# Editing a minibinder against a Reduviidae fatty acyl-CoA reductase

The target was a fatty acyl-CoA reductase from Reduviidae, possibly a single domain of it.

Target sequence: MSVREWYKGKNVLLSGGTGFMGKVLVEKLLRSCTDIGTIFIICRSKRGVNPSQRIADFAKLPLFAPLLKQNPKALQKLIAIEGDITEEDLGLKPEVKQKLQQNVNIIFHVAASLKLEAGLKEAVDFNLKGTKRMLELALGIKNLEGVQHKTTVTSGGDSGHHLQQKIPYKLWLDSAPFYRYF

Starting binder: SRIEELKRFLEKRGFTVLASDDLFAIVRDKDGNYYLADVEDVPNFSEIKFKKFEGFKIAIDDGTLYIFR

Predicted structure:
């Protein structure tokens, strides 16, 4: 089963989707997995701009221009969810939490550094509360098939397991496309 | 540090610690089961709450955590 085929009809919950890394992932999912279901993007209002407008503004970014030329309706698969990943229940109303837990198949939790001058440890520590809250939500998702969490910490990464297993939703470790956007 | 003490505590009880911080750890038991070990606002490590990832495997590779079946 190809990665494109695996994503057919799959619903995604994405944190950090308004960050650089999150936008790159959104573009890749929409370009490479055209039959994907809904991409729910959890974010806060920022400087008076609500989450729906923040997501609508993706259409103005050069990153999405080639995608939108090929598929002008590509961004219609994006749904903004107002929330705060550091808050209990992600700051979600109970009915929104329930909807996500009934419908989401895969989580992409994209850690975002809020300060470039911050030490690597401080950036990781700030994002850990959001990671915990997202994992707690994941534990209640009825039809969960996977979680992928890309941290800001890449050096010295030693896992307890040799990664020999095939991970069917894994787009981020296909080598060439990742480097194209950094 | 508290993180080092937490890791020692969990390892002494037979867990492999995959990731840890001040709020939680991701651990594997000797039977290959994976848990979220919740240490937020826990006054001592004997009161850690464990939440099991039923039917999942967890891997960490190059700074990426994967939860999968």
């Amino acid at each position: 089963m190809s990665v494109r085929e695996w994503y057919k009809g799959k619903n995604v919950l994405l944190s950090g989707g308004t960050g650089f890394m999150g936008k790159v992932l959104v573009e890749k999912l929409l370009r490479s997995c055209t039959d994907i279901g809904t991409i729910f993007i959890i974010c806060r209002s920022k400087r008076g701009v609500n989450p729906s407008q923040r997501i609508a503004d993706f259409a103005k970014l050069p990153l999405f221009a080639p995608l939108l030329k090929q598929n002008p309706k590509a961004l219609q698969k994006l749904i903004a969810i107002e929330g705060d990943i550091t808050e209990e229940d992600l700051g979600l109303k109970p009915e929104v939490k329930q909807k996500l837990q009934q419908n989401v198949n895969i989580i992409f939790h994209v850690a975002a550094s809020l300060k470039l001058e911050a030490g690597l440890k401080e950036a990781v520590d700030f994002n850990l509360k959001g990671t915990k809250r997202m994992l707690e939500l994941a534990l209640g998702i009825k039809n969960l098939e996977g979680v992928q969490h890309k941290t800001t910490v890449t050096s010295g990464g030693d896992s307890g397991h040799h990664l020999q297993q095939k991970i069917p939703y894994k787009l981020w470790l296909d080598s060439a496309p990742f480097y194209r956007y950094f | 540090s508290r993180i080092e003490e937490l890791k020692r505590f969990l390892e002494k009880r037979g867990f492999t610690v995959l990731a840890s911080d001040d709020l939680f750890a991701i651990v594997r038991d000797k039977d290959g089961n994976y848990y979220l070990a919740d240490v937020e606002d826990v006054p001592n490590f004997s009161e850690i709450k464990f939440k099991k990832f039923e039917g999942f495997k967890i891997a960490i590779d190059d700074g990426t955590l994967y939860i999968f079946r």

All structures and binding effects below were predicted by computation, not measured.

## Design 1: T64→D

Following T64→D, the complex showed essentially unchanged predicted binding. T64, in the binder's last strand, had rested against target Q148 and K150. The aspartate left Q148 but formed a salt bridge with K150 and a hydrogen bond to the target's T151 backbone. The binder also shifted: its Y66 gained a hydrogen bond to Q148, while its G63 lost backbone pairing with T151. These gains and losses may have cancelled. The starting binder remained the working design.

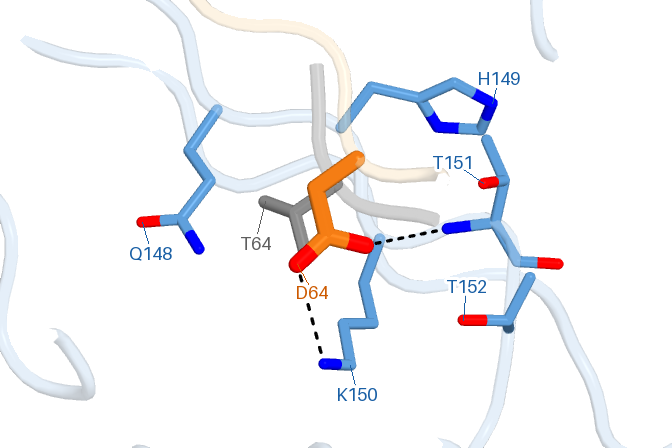
T64→D beside target Q148, K150 and T151, with the old side chain gray, the new one orange and target residues blue. The close-ups each come from a single predicted structure, whose polar contacts are dashed; some don't hold up in repeat predictions, and the text doesn't count them.

## Design 2: A19→K

With A19→K, the modelled complex seemed more tightly bound. A19, in the binder's first strand, had made no lasting contact, and the longer lysine only grazed target T151, V153 and S155. Binder Y66 lost contact with target K170, and binder I67 lost a backbone hydrogen bond to target Y169. These contacts did not explain the gain. This became the working design.

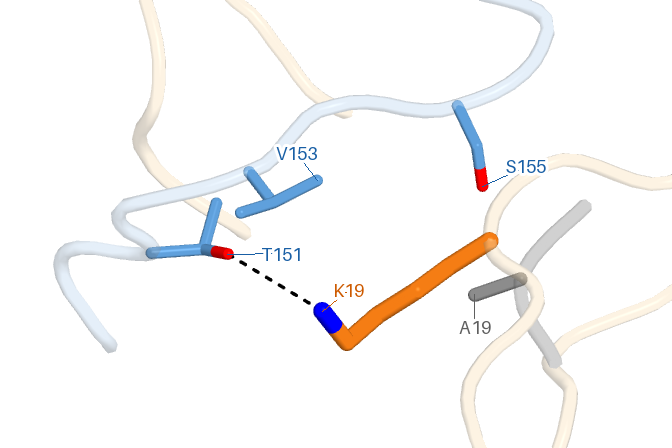
A19→K near target T151, V153 and S155.

## Design 3: L23→Y + K51→R + T64→D

Per the model, L23→Y + K51→R + T64→D probably enhanced recognition of the target. Binder loop residue L23 had lain against L128 and K129 on a target helix. The larger tyrosine kept both and reached D125, plausibly suiting a patch that mixes greasy and charged groups. In the binder's fourth strand, R51 kept the lysine's contact with target L139 but lost its salt bridge to E136. D64 formed a salt bridge with target K150 and hydrogen bonds with T151.

The binder moved, bringing its L36 and L65 against target L135 and again undoing the backbone pairing of its G63. No single edit could be credited, and T64→D alone had been neutral in the starting binder. All three entered the working design.

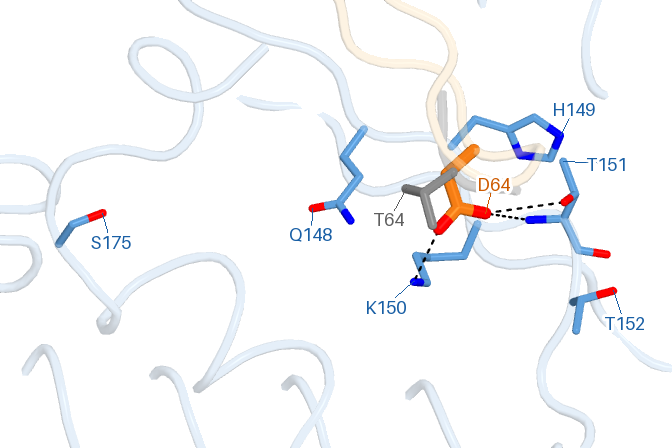
T64→D beside target Q148, K150 and T151.

## Design 4: Y23→R + F53→T + Y66→K

Relative to the working design, Y23→R + F53→T + Y66→K made the predicted interaction far weaker, and the binder could no longer be placed reliably. The edits removed aromatic rings that had covered target D125, L128 and K129 (Y23), L139 (F53) and Q148 (Y66). Lost hydrophobic cover, or added positive charge near target lysines, could have been responsible. The edits were dropped.

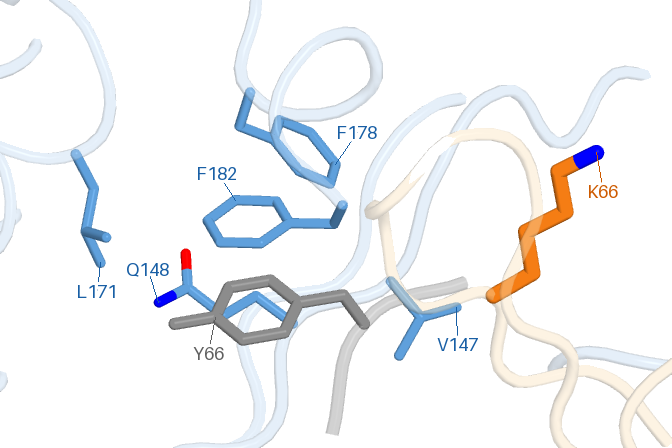
Y66→K laid onto the earlier design's pose, near target V147, Q148 and L171.

## Design 5: Y66→H

Following Y66→H, computed binding was about the same. In the binder's last strand, histidine kept the tyrosine's contact with target Q148 and added L163 and I167. Binder D61 also met L163, while binder D64 lost one of its hydrogen bonds to target T151. The tyrosine itself thus appeared dispensable. The working design was retained.

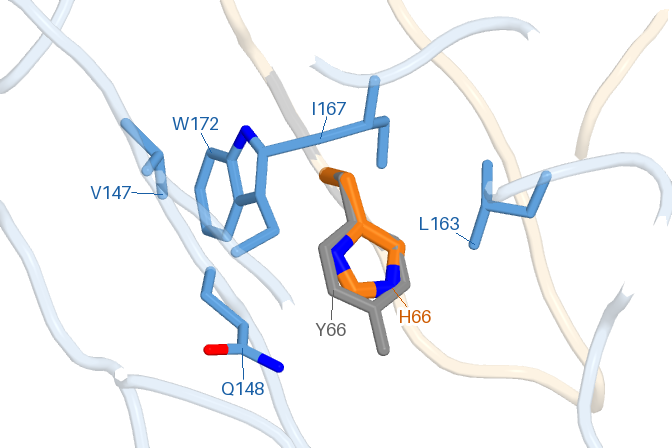
Y66→H near target Q148, L163 and I167, with the old binder laid onto the new pose.

## Design 6: F24→L + E40→G + Y66→F

With F24→L + E40→G + Y66→F, the modelled complex seemed more loosely bound. F24, in the binder's second strand, had spanned target T131, K132 and L135, and the smaller leucine no longer reached L135. Glycine at binder loop position 40 removed a salt bridge to K132. F66 still touched target Q148. Binder D22 also came near the similarly charged target D125. The lost L135 contact and salt bridge were plausible causes, though neither was isolated. The edits were dropped.

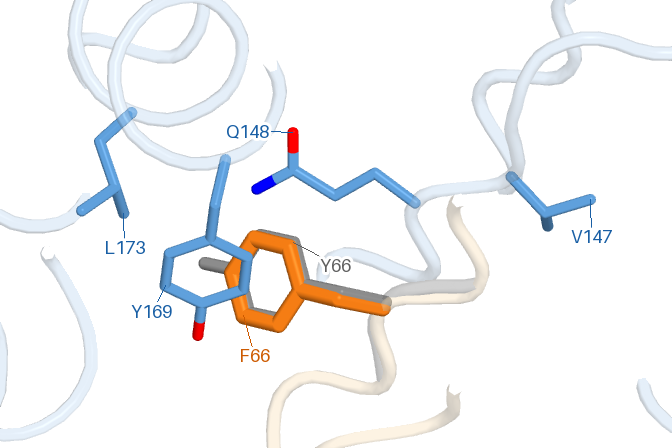
Y66→F near target V147, Q148 and Y169, with the old binder laid onto the new pose.

## Design 7: D61→E

Per the model, D61→E probably left recognition of the target intact. D61, in the binder's fifth strand, had only brushed target F182. The longer glutamate lay against target S159 and L163 without forming a salt bridge, while binder F56 lost contact with target E145. The position seemed peripheral, and the edit was not kept.

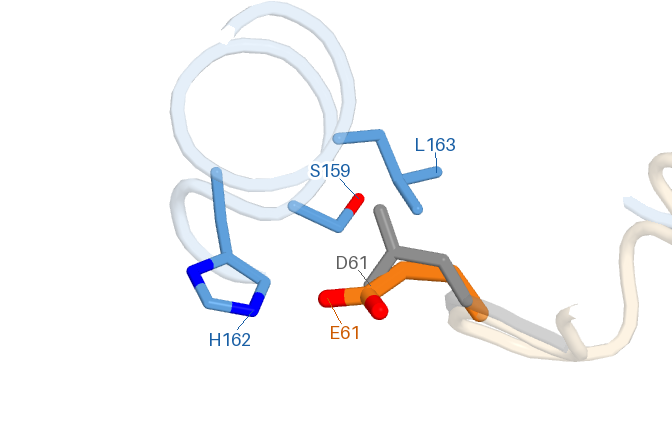
D61→E near target S159, H162 and L163, with the old binder laid onto the new pose.

## Design 8: F24→D + D61→E + L65→R

Relative to the working design, F24→D + D61→E + L65→R made the predicted interaction far weaker, leaving no trustworthy binding geometry. Binder F24 and L65 had both covered target L135, and L65 had also paired its backbone with target H149. Burying charges against a leucine is costly, because they give up water without finding a partner. Since D61→E alone was tolerated, the other edits were the likelier causes, singly or together. None was kept.

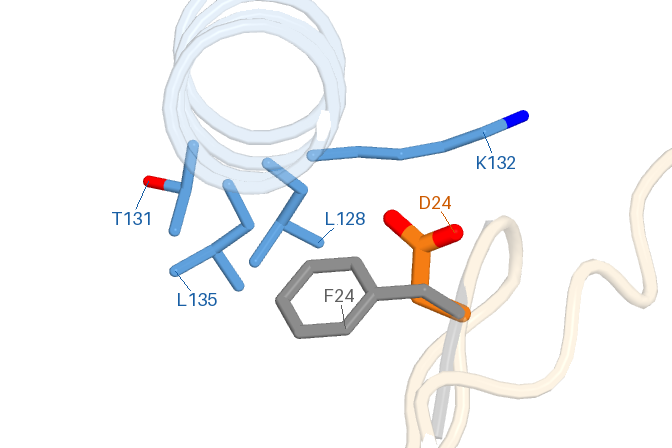
F24→D laid onto the earlier design's pose, among target L128, T131, K132 and L135.

## Design 9: L36→H + R51→L + A59→W

Following L36→H + R51→L + A59→W, the complex showed greatly impaired predicted binding. L36, in the binder's third strand, had touched target L135 and L139. Histidine kept both and added E136. L51 still met L139, and binder W59 reached target K166, where alanine had made no lasting contact. The contacts alone did not explain the loss. A polar ring between the target's leucines, or a bulky tryptophan crowding the binder's sheet, might have contributed. The edits were dropped.

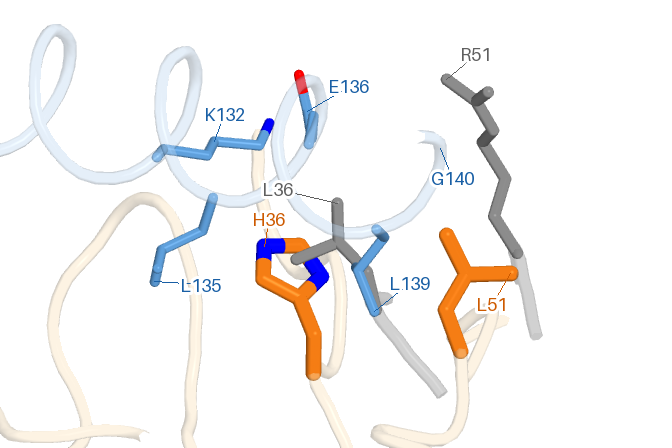
L36→H + R51→L facing target L135, E136 and L139.

## Design 10: Y66→L

With Y66→L, the modelled complex seemed just as tightly bound. Leucine kept the contact with target Q148 and added I167. The binder settled differently, its D64 trading hydrogen bonds with target T151 for one with Q148. Position 66 apparently needed no aromatic ring. The working design stayed as it was.

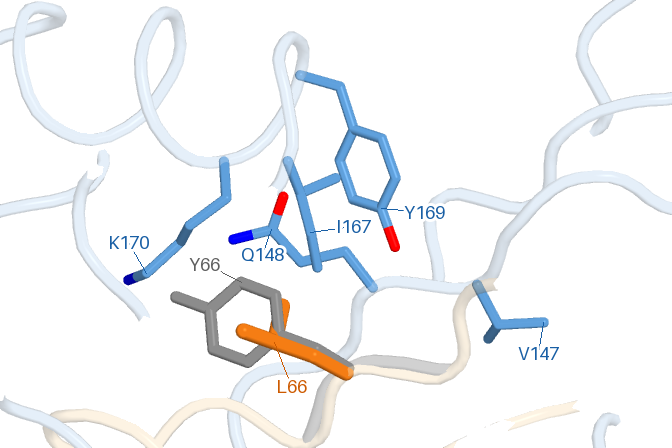
Y66→L near target Q148, I167 and Y169, with the old binder laid onto the new pose.

## Design 11: F53→H

Per the model, F53→H probably impaired recognition of the target severely, as no reliable complex emerged. F53, in a binder loop, had rested on target L139. Histidine is also a flat ring but is smaller and much more polar, so the site probably needed a large hydrophobic surface. Losing F53 might likewise have been enough to account for design 4. The edit was dropped.

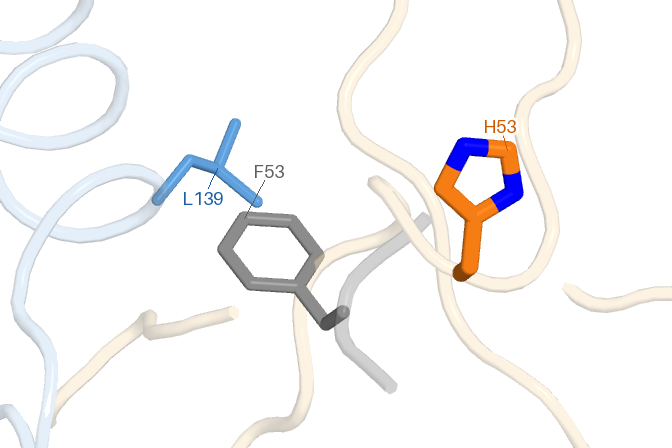
F53→H laid onto the earlier design's pose, next to target L139.

## Design 12: R51→K

Relative to the working design, R51→K made the predicted interaction neither stronger nor weaker. Both side chains lay against target L139, presumably through their aliphatic stems, and the lysine did not recover its original salt bridge with target E136. This suggested that arginine was not essential to the gain in design 3. R51 was retained.

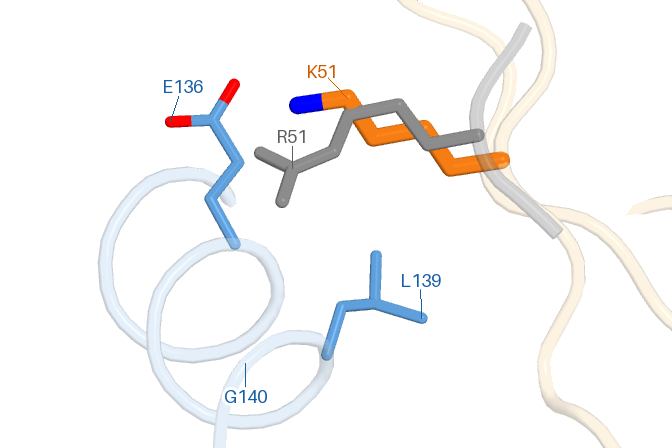
R51→K near target E136, L139 and G140.

## Design 13: I26→V

Following I26→V, computed binding was essentially unchanged. I26, in the binder's second strand, had only skimmed target L135. The shorter valine lost that touch, and binder L65 also lost contact with L135. Binder F24 and L36 still covered that leucine, which may explain the tolerance. The edit was not kept.

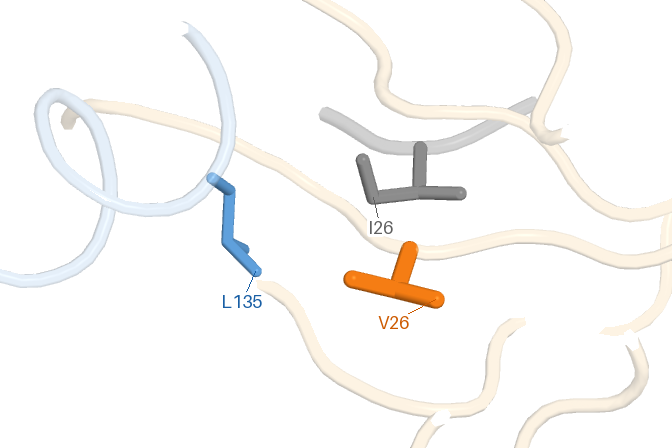
I26→V near target L135.

## Design 14: Y66→T

With Y66→T, the modelled complex seemed about as tightly bound as before. Threonine replaced the ring's contact with target Q148 by a hydrogen bond and also touched target I167. Together with histidine and leucine, this suggested a permissive position. The working design kept Y66.

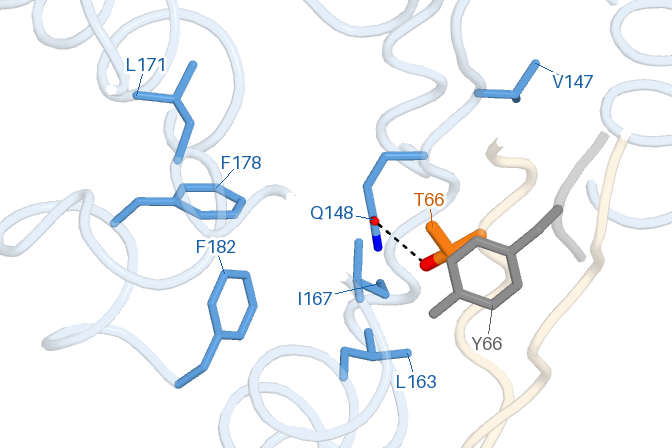
Y66→T near target V147, Q148 and I167.

## Design 15: F53→M + A59→L + I67→L

Per the model, F53→M + A59→L + I67→L probably impaired recognition of the target. Binder M53 still touched target L139, and binder L59 newly reached target P168. In the binder's last strand, L67 kept the isoleucine's side-chain contact and backbone pairing with target V147 and added L135. Binder R69 gained backbone pairing with target E145, while binder F56 lost contact with it.

These mostly added contacts did not account for the decline. Flexible methionine may have covered L139 less well than phenylalanine, and leucine favors a strand less than isoleucine does, but neither effect was isolated. The edits were dropped.

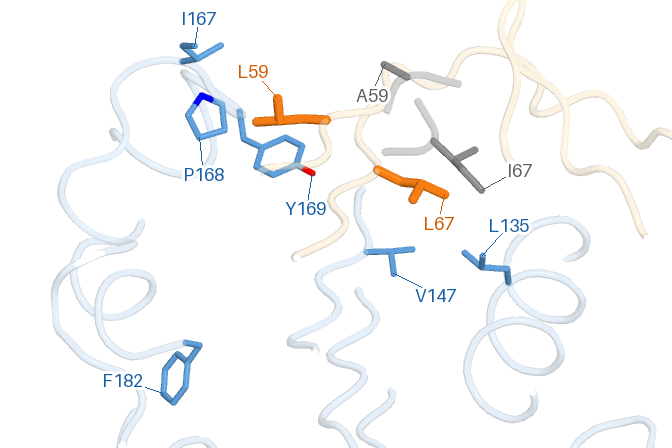
I67→L + A59→L near target L135, V147 and P168.

## The final design

The best design overall was design 3, carrying A19→K + L23→Y + K51→R + T64→D. It was predicted to bind far better than the starting binder, with a confidently modelled interface.

Final binder: SRIEELKRFLEKRGFTVLKSDDYFAIVRDKDGNYYLADVEDVPNFSEIKFRKFEGFKIAIDDGDLYIFR

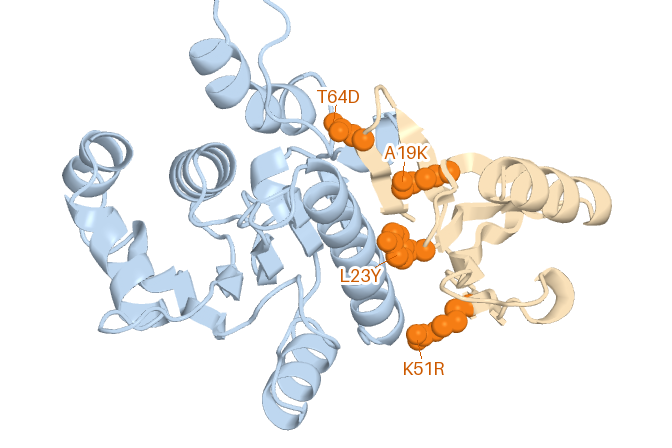
The whole final complex, with the target pale blue, the binder pale orange and side chains that differ from the start as orange spheres.

## What this target wants from a binder

The predictions favored hydrophobic cover for the target's helical leucines. Binder Y23 covered L128, F24 and L65 met L135, L36 bridged L135 and L139, and F53 sat on L139. Phenylalanine at 53 had the clearest support, while evidence for F24 and L36 came from combined edits. Arginine and lysine served equally at 51.

Beside this patch, the favored design paired the backbones of binder L65 and I67 with target H149 and V147. Binder acids met target lysines, D38 and E40 at K132 and D64 at K150, although D64 alone brought no gain. Lysine was favored over alanine at binder position 19 for unclear reasons, and positions 26, 61 and 66 tolerated the single edits tried.

The predictions argued against polar or charged replacements for the hydrophobic residues facing target L135 and L139, and against assuming that extra contacts mean tighter binding.